Nanobody variants against a Mesorhizobium DUF982 protein

The target is a DUF982 domain-containing protein from Mesorhizobium.

Target sequence: MEGDAFRQPVFVGENGYIQKIDCVMDAIEFLEEWPVEKRGLLHAAACEACYSAYDGRKPVEAAHKAFTTWARKIGVIEDVPTAPPWMTGPKISNADLL

Starting nanobody, numbered sequentially along the chain: EVQLVESGGGVVQPGGSLRLSCAASGFTSSYGKMAWYRQAAGIERELIASITFAGKAKYVDSVKGRFTISRDNSENTMYLQMNSLRAEDTGLYYCAREEVLGGSRLYWGQGTLVTVSS

Structure prediction before any mutation:
Amino acid sequence: MEGDAFRQPVFVGENGYIQKIDCVMDAIEFLEEWPVEKRGLLHAAACEACYSAYDGRKPVEAAHKAFTTWARKIGVIEDVPTAPPWMTGPKISNADLL
Amino acid sequence: EVQLVESGGGVVQPGGSLRLSCAASGFTSSYGKMAWYRQAAGIERELIASITFAGKAKYVDSVKGRFTISRDNSENTMYLQMNSLRAEDTGLYYCAREEVLGGSRLYWGQGTLVTVSS
């Protein structure tokens, strides 16, 4: 009801753009936009987990895990700092994070 | 058996409006992207608008600003509001739906005819 929100967002990158996946519906949208010819078993598993979490049949944490597992396997996970660059260290731009 | 049924086509004058509907039945869920395609005589069927389960819409340039795609997931129905219609919009309009959990199959309706003429 209130939340399909992830406890930790997943950041994904594509062609120099970084996208924040903050909830189950964000994950569903990213999965549905993924090219059909590049889909496989992990994509299908992530979809099932995310749709099930959306419907309240499985926990949000299961969707987070399945989505993250798929995203790591296909190489779209971006390692993004949690604090602004001026607070913690070297400057990072979206183009560098892919 | 799964079905997609388009409705709302008809004859309209240039500058007019039509609203198309696509009712899905027999599907176990409303998941997956839906889209409208159109086909003019002698031309390959072309994608004109799509919408994700989350409601994110995309359009080809020729219909941007004139057409609006929407969906009602609780009714398993998709709509296309077509404004400022032109003669070149004449064609057969097809509803399409992606079934993600079934191997990303694409399902088609039978089409509804839109004729724009004076």

All structures and binding outcomes here are computed, and none is measured.

Variant 1. Lys33Asn, in the binder's CDR1, is expected to weaken the complex greatly. Lys33 forms a salt bridge with target Glu33, which the shorter, neutral asparagine cannot do. The variant has no reliable pose, so its contacts are unknown. The starting design remains the incumbent.

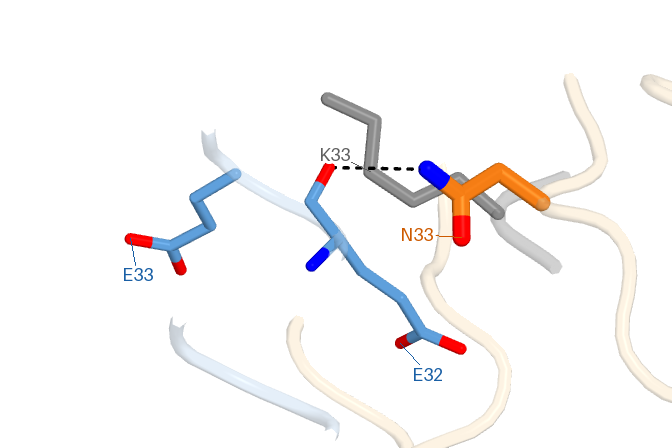
Lys33Asn near target Glu32 and Glu33, with the old side chain gray, the new one orange and target residues blue. Dashes in these pictures mark polar contacts in a single prediction; the text goes by what most predictions agree on, which may be fewer bonds.

Variant 2. With Tyr31Phe in CDR1, the modelled complex seems more tightly bound. Tyrosine rests against target Tyr51 and Asp55 and hydrogen-bonds to Asp55 and Arg57. Phenylalanine gives up those bonds, keeps the packing and adds target Tyr54, suggesting that aromatic packing is worth more here than the hydroxyl. Phe31 is carried forward.

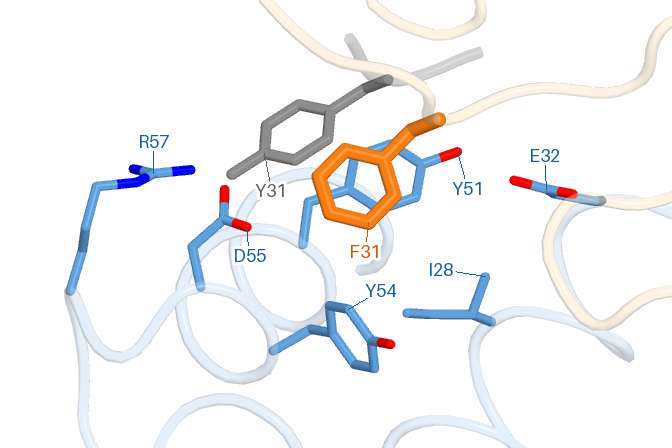
Tyr31Phe with target Tyr51, Tyr54, Asp55 and Arg57.

Variant 3. For Lys33Gly, the predicted change in binding is a large decrease. The incumbent's lysine lies against target Glu32 and pairs with Glu33. Glycine removes the whole side chain and may also loosen the loop; no dependable pose emerges. Lys33 stays.

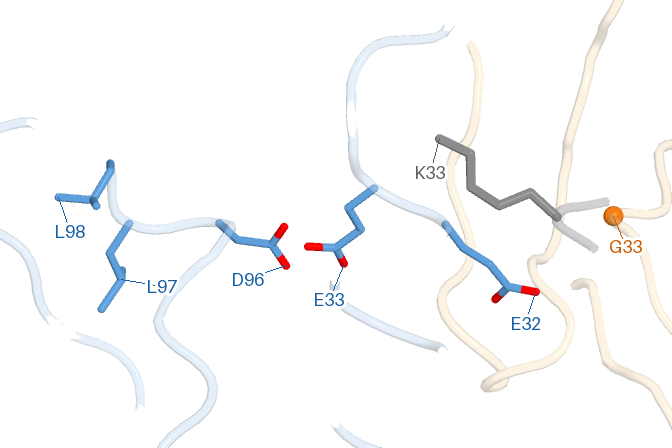
Lys33Gly with target Glu32, Glu33 and Asp96 to Leu98.

Variant 4. Lys33Leu is expected to make the complex much weaker. Leucine only grazes target Glu32, and the salt bridge to Glu33 is gone. Hydrophobic bulk appears to be a poor substitute for lysine beside this acidic stretch of helix.

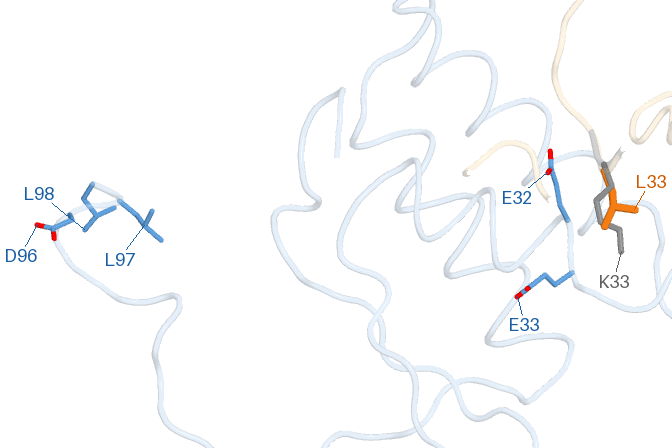
Lys33Leu with target Glu32, Glu33 and Asp96 to Leu98.

Variant 5. With Ser29Tyr in CDR1, the predicted complex seems far more loosely bound. Serine has no stable contact with the target, and tyrosine merely brushes target Asp55 and Arg57. These contacts do not explain so large a loss. Ser29 stays.

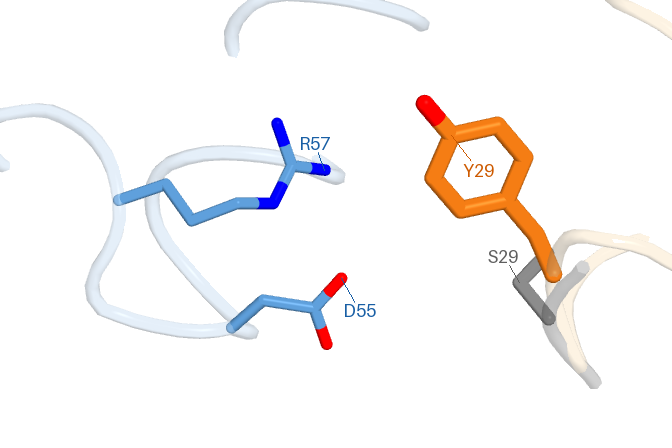
Ser29Tyr with target Asp55 and Arg57.

Variant 6. For Thr52Leu in CDR2, predicted binding increases. Threonine contacts target Glu33, while the longer leucine covers Glu32 as well. Nearby, binder Lys56 gains packing and a salt bridge with target Glu33, as binder Lys33 loses its own bridge and its packing against Glu32. The benefit may come from broader packing, the exchange of lysines, or both. Leu52 joins Phe31 in the incumbent.

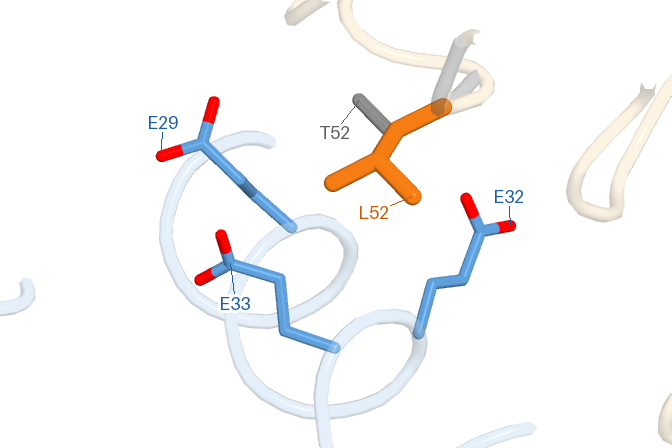
Thr52Leu with target Glu29, Glu32 and Glu33.

Variant 7. Phe31Tyr is expected to weaken the complex sharply. The hydrogen bonds to target Asp55 and Arg57 return, but contact with Tyr54 goes. Also lost are binder Gly32's backbone hydrogen bond to target Glu32, and the packing of binder Lys56 and Leu101 against target Glu33 and Tyr51, respectively. Accommodating the hydroxyl may shift how the loops sit. Phe31 stays.

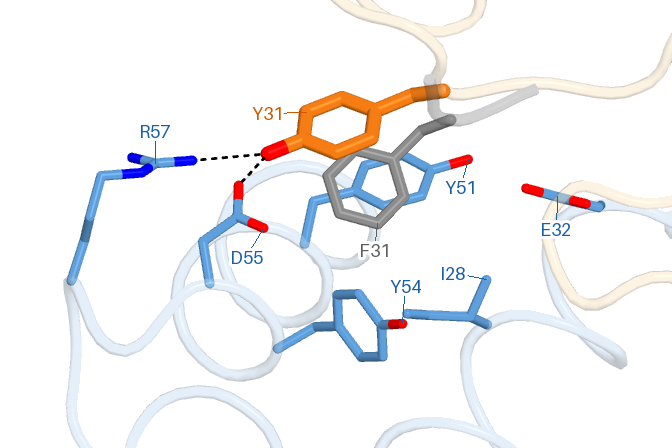
Phe31Tyr with target Glu32, Tyr51, Tyr54, Asp55 and Arg57.

Variant 8. With Ser104Phe in CDR3, the computed complex seems much looser. Serine sits against target Val36 and hydrogen-bonds to Arg39, whereas the variant cannot be placed with confidence. The phenyl ring has no polar group for that bond and may be too bulky for the site.

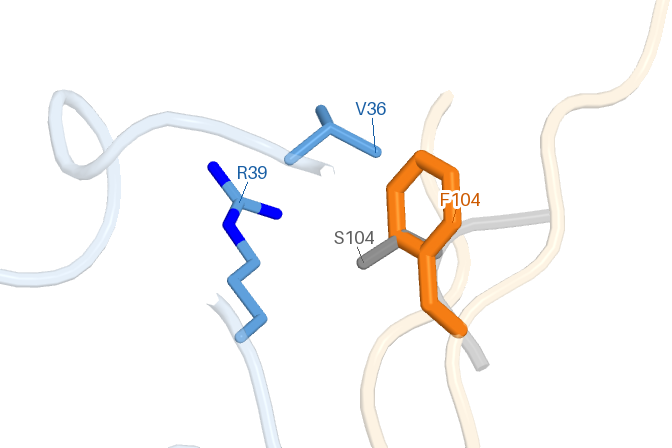
Ser104Phe with target Val36 and Arg39.

Variant 9. For Leu101Ile in CDR3, predicted binding decreases. Leucine touches target Ala44, Cys47, Glu48 and Tyr51. Isoleucine loses Ala44, and binder Ser104 no longer packs against target Val36. Since both side chains are hydrophobic and equal in size, branching nearer the backbone probably fits less well. Leu101 stays.

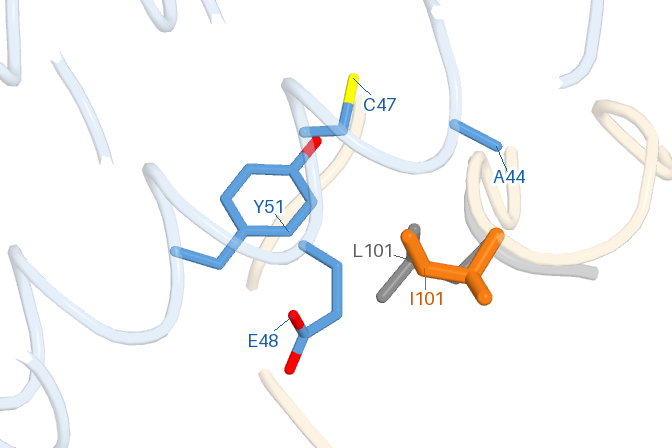
Leu101Ile with target Ala44, Cys47, Glu48 and Tyr51.

Variant 10. Phe31Met is expected to weaken the complex severely. Phenylalanine lies against target Tyr51, Tyr54 and Asp55, while methionine yields no trustworthy pose. Hydrophobicity alone seems insufficient, and the rigid, flat ring may be what suits the target's tyrosines.

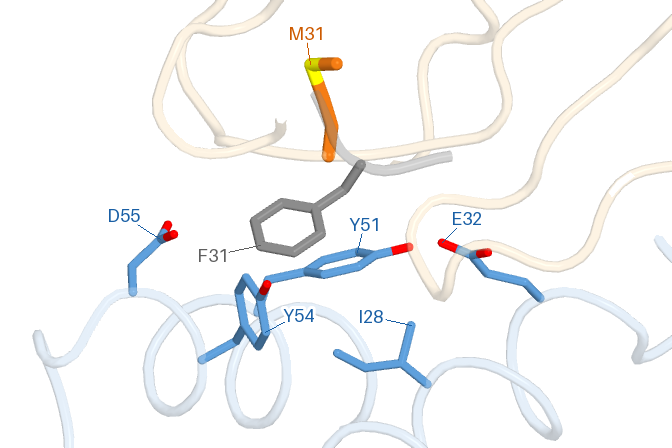
Phe31Met with target Tyr51, Tyr54 and Asp55.

Variant 11. With Ser104Glu, the modelled complex seems far less tightly bound. Glutamate keeps the contact with target Val36 but loses the hydrogen bond to Arg39, and no salt bridge takes its place despite the opposite charges. The side chain may be too long to align with the arginine.

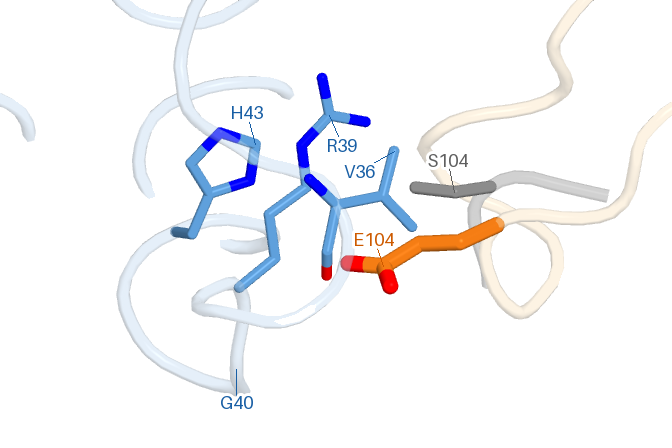
Ser104Glu with target Val36, Arg39, Gly40 and His43.

Variant 12. For Ser104Asn, the computed change in binding is an increase. Like serine, asparagine touches target Val36 and hydrogen-bonds to Arg39. The unchanged partners leave the gain unexplained, though a compact, neutral amide may offer better bonding geometry. The incumbent now carries Phe31, Leu52 and Asn104.

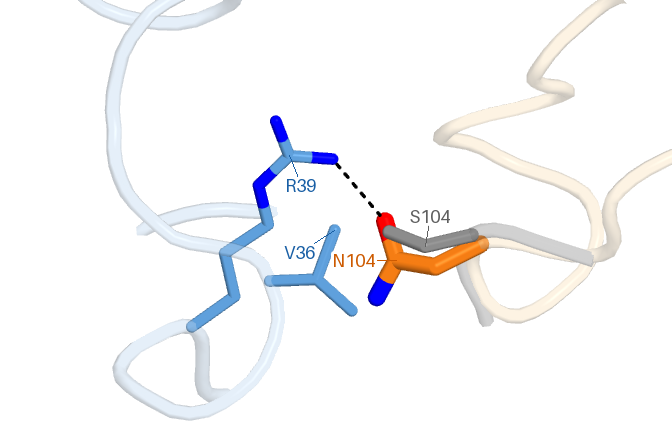
Ser104Asn with target Val36 and Arg39.

Variant 13. Phe31Tyr, made on this new incumbent, is expected to weaken the complex greatly. Tyrosine again trades target Tyr54 for hydrogen bonds to Asp55 and Arg57. Binder Phe53 gains target Tyr51 but loses Met25, and binder Ala54 and Lys56 lose their packing against target Glu29 and Glu33, respectively. The replacement again seems to disturb the fit beyond its own loop. Phe31 stays.

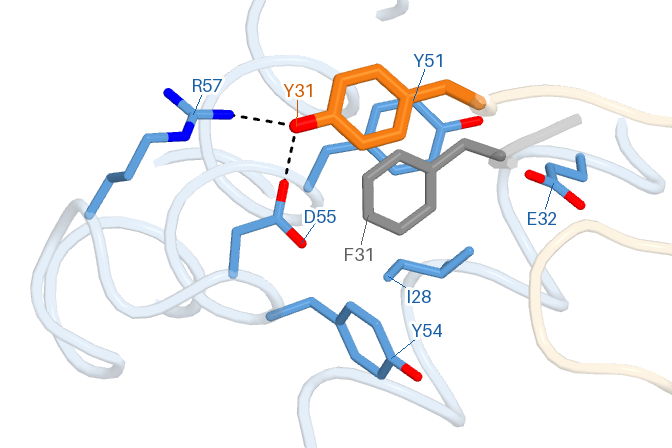
Phe31Tyr with target Tyr51, Tyr54, Asp55 and Arg57.

Variant 14. With Leu106Arg in CDR3, the predicted complex seems about as tightly bound as before. Neither residue makes lasting contact with the target, which probably explains why the added charge is tolerated. The incumbent keeps Leu106.

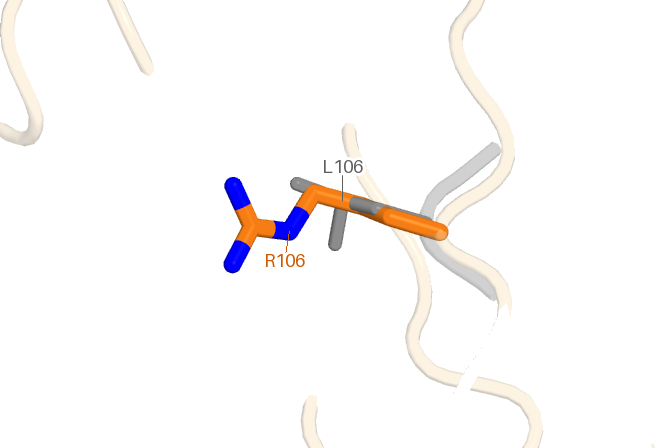
Leu106Arg, with no target residue near enough to draw.

Variant 15. For Gly32His in CDR1, predicted binding falls steeply. Glycine makes a backbone hydrogen bond with target Glu32, and the variant has no reliable pose to compare. An imidazole ring may obstruct that close approach, or the loop may need a conformation that favors glycine.

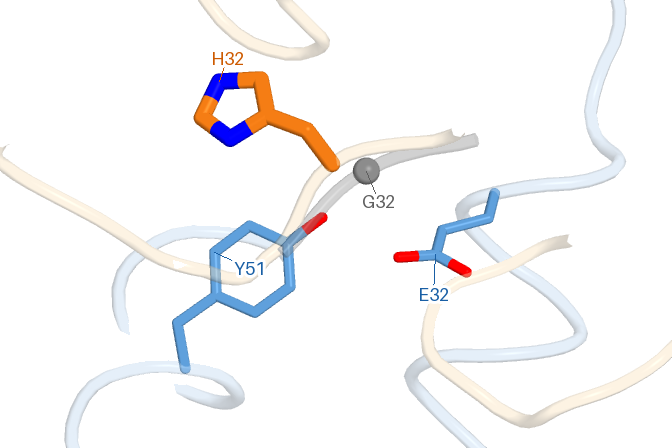
Gly32His with target Glu32 and Tyr51.

Variant 16. Lys33Asn, repeated on the current incumbent, is expected to leave the complex much weaker. Lys33 now only skims target Glu32, yet asparagine again gives no dependable pose. Loss of the original salt bridge therefore cannot be the whole explanation at this position. Lysine may supply favorable overall charge or support the binder's loops, but the contacts do not settle this.

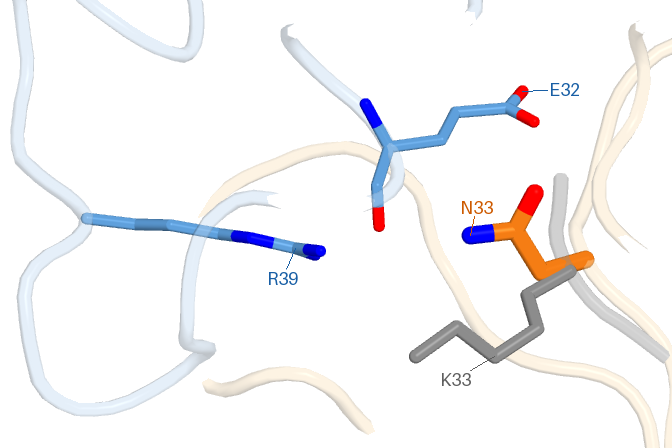
Lys33Asn laid onto the earlier design's pose, with target Glu32 and Arg39.

Variant 17. With Glu98Asp in CDR3, the modelled complex seems far more loosely bound. Both acids form a salt bridge with target Arg39, so the contacts do not account for the loss. Aspartate is one methylene shorter and may reach the arginine only with strain. Glu98 stays.

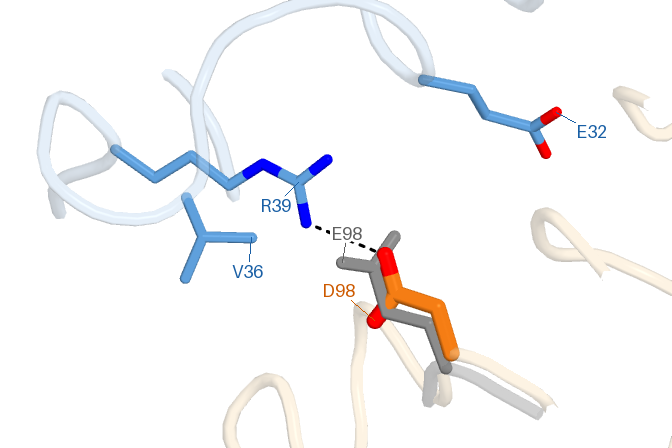
Glu98Asp with target Glu32, Val36 and Arg39.

The best design combines Tyr31Phe, Thr52Leu and Ser104Asn. It is predicted to bind far better than the start, and its interface is modelled with confidence.

Final sequence: EVQLVESGGGVVQPGGSLRLSCAASGFTSSFGKMAWYRQAAGIERELIASILFAGKAKYVDSVKGRFTISRDNSENTMYLQMNSLRAEDTGLYYCAREEVLGGNRLYWGQGTLVTVSS

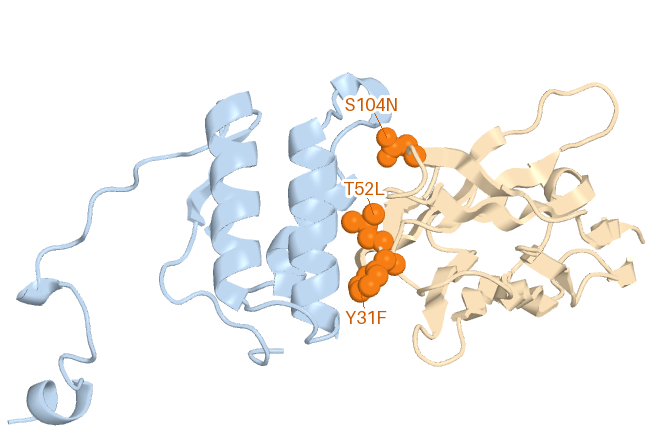
The whole final complex, with the target pale blue, the binder pale orange and side chains that differ from the start as orange spheres.

Against this largely helical site, the predictions favor close packing alongside well-placed polar partners. At binder position 31 they favor phenylalanine against target Tyr51, Tyr54 and Asp55. In CDR2 they favor leucine at 52, lying across target Glu29, Glu32 and Glu33. In CDR3 they favor a full-length glutamate at 98 for target Arg39, leucine at 101 against target Glu48 and Tyr51, and a compact, neutral hydrogen-bonding residue at 104 for target Val36 and Arg39, with asparagine the best tried. They also favor keeping binder Gly32, with its backbone bond to target Glu32, and binder Lys33, even when its direct contact is faint.

Other binder residues carry the modelled interface but are untested by replacement. Phe53 meets target Met25, Ile28 and Tyr54 and makes a backbone hydrogen bond with Glu32. Ala54 meets target Met25 and Glu29, Val100 meets target Cys47, and Lys56 and Lys58 pair with target Glu33.

The predictions disfavor tyrosine at binder position 29, tyrosine or methionine at 31, histidine at 32, shorter neutral residues at 33, aspartate at 98, isoleucine at 101, and phenylalanine or glutamate at 104. An extra hydrogen bond or a complementary charge is not by itself enough to improve predicted binding; the side chain's length and shape also appear to matter.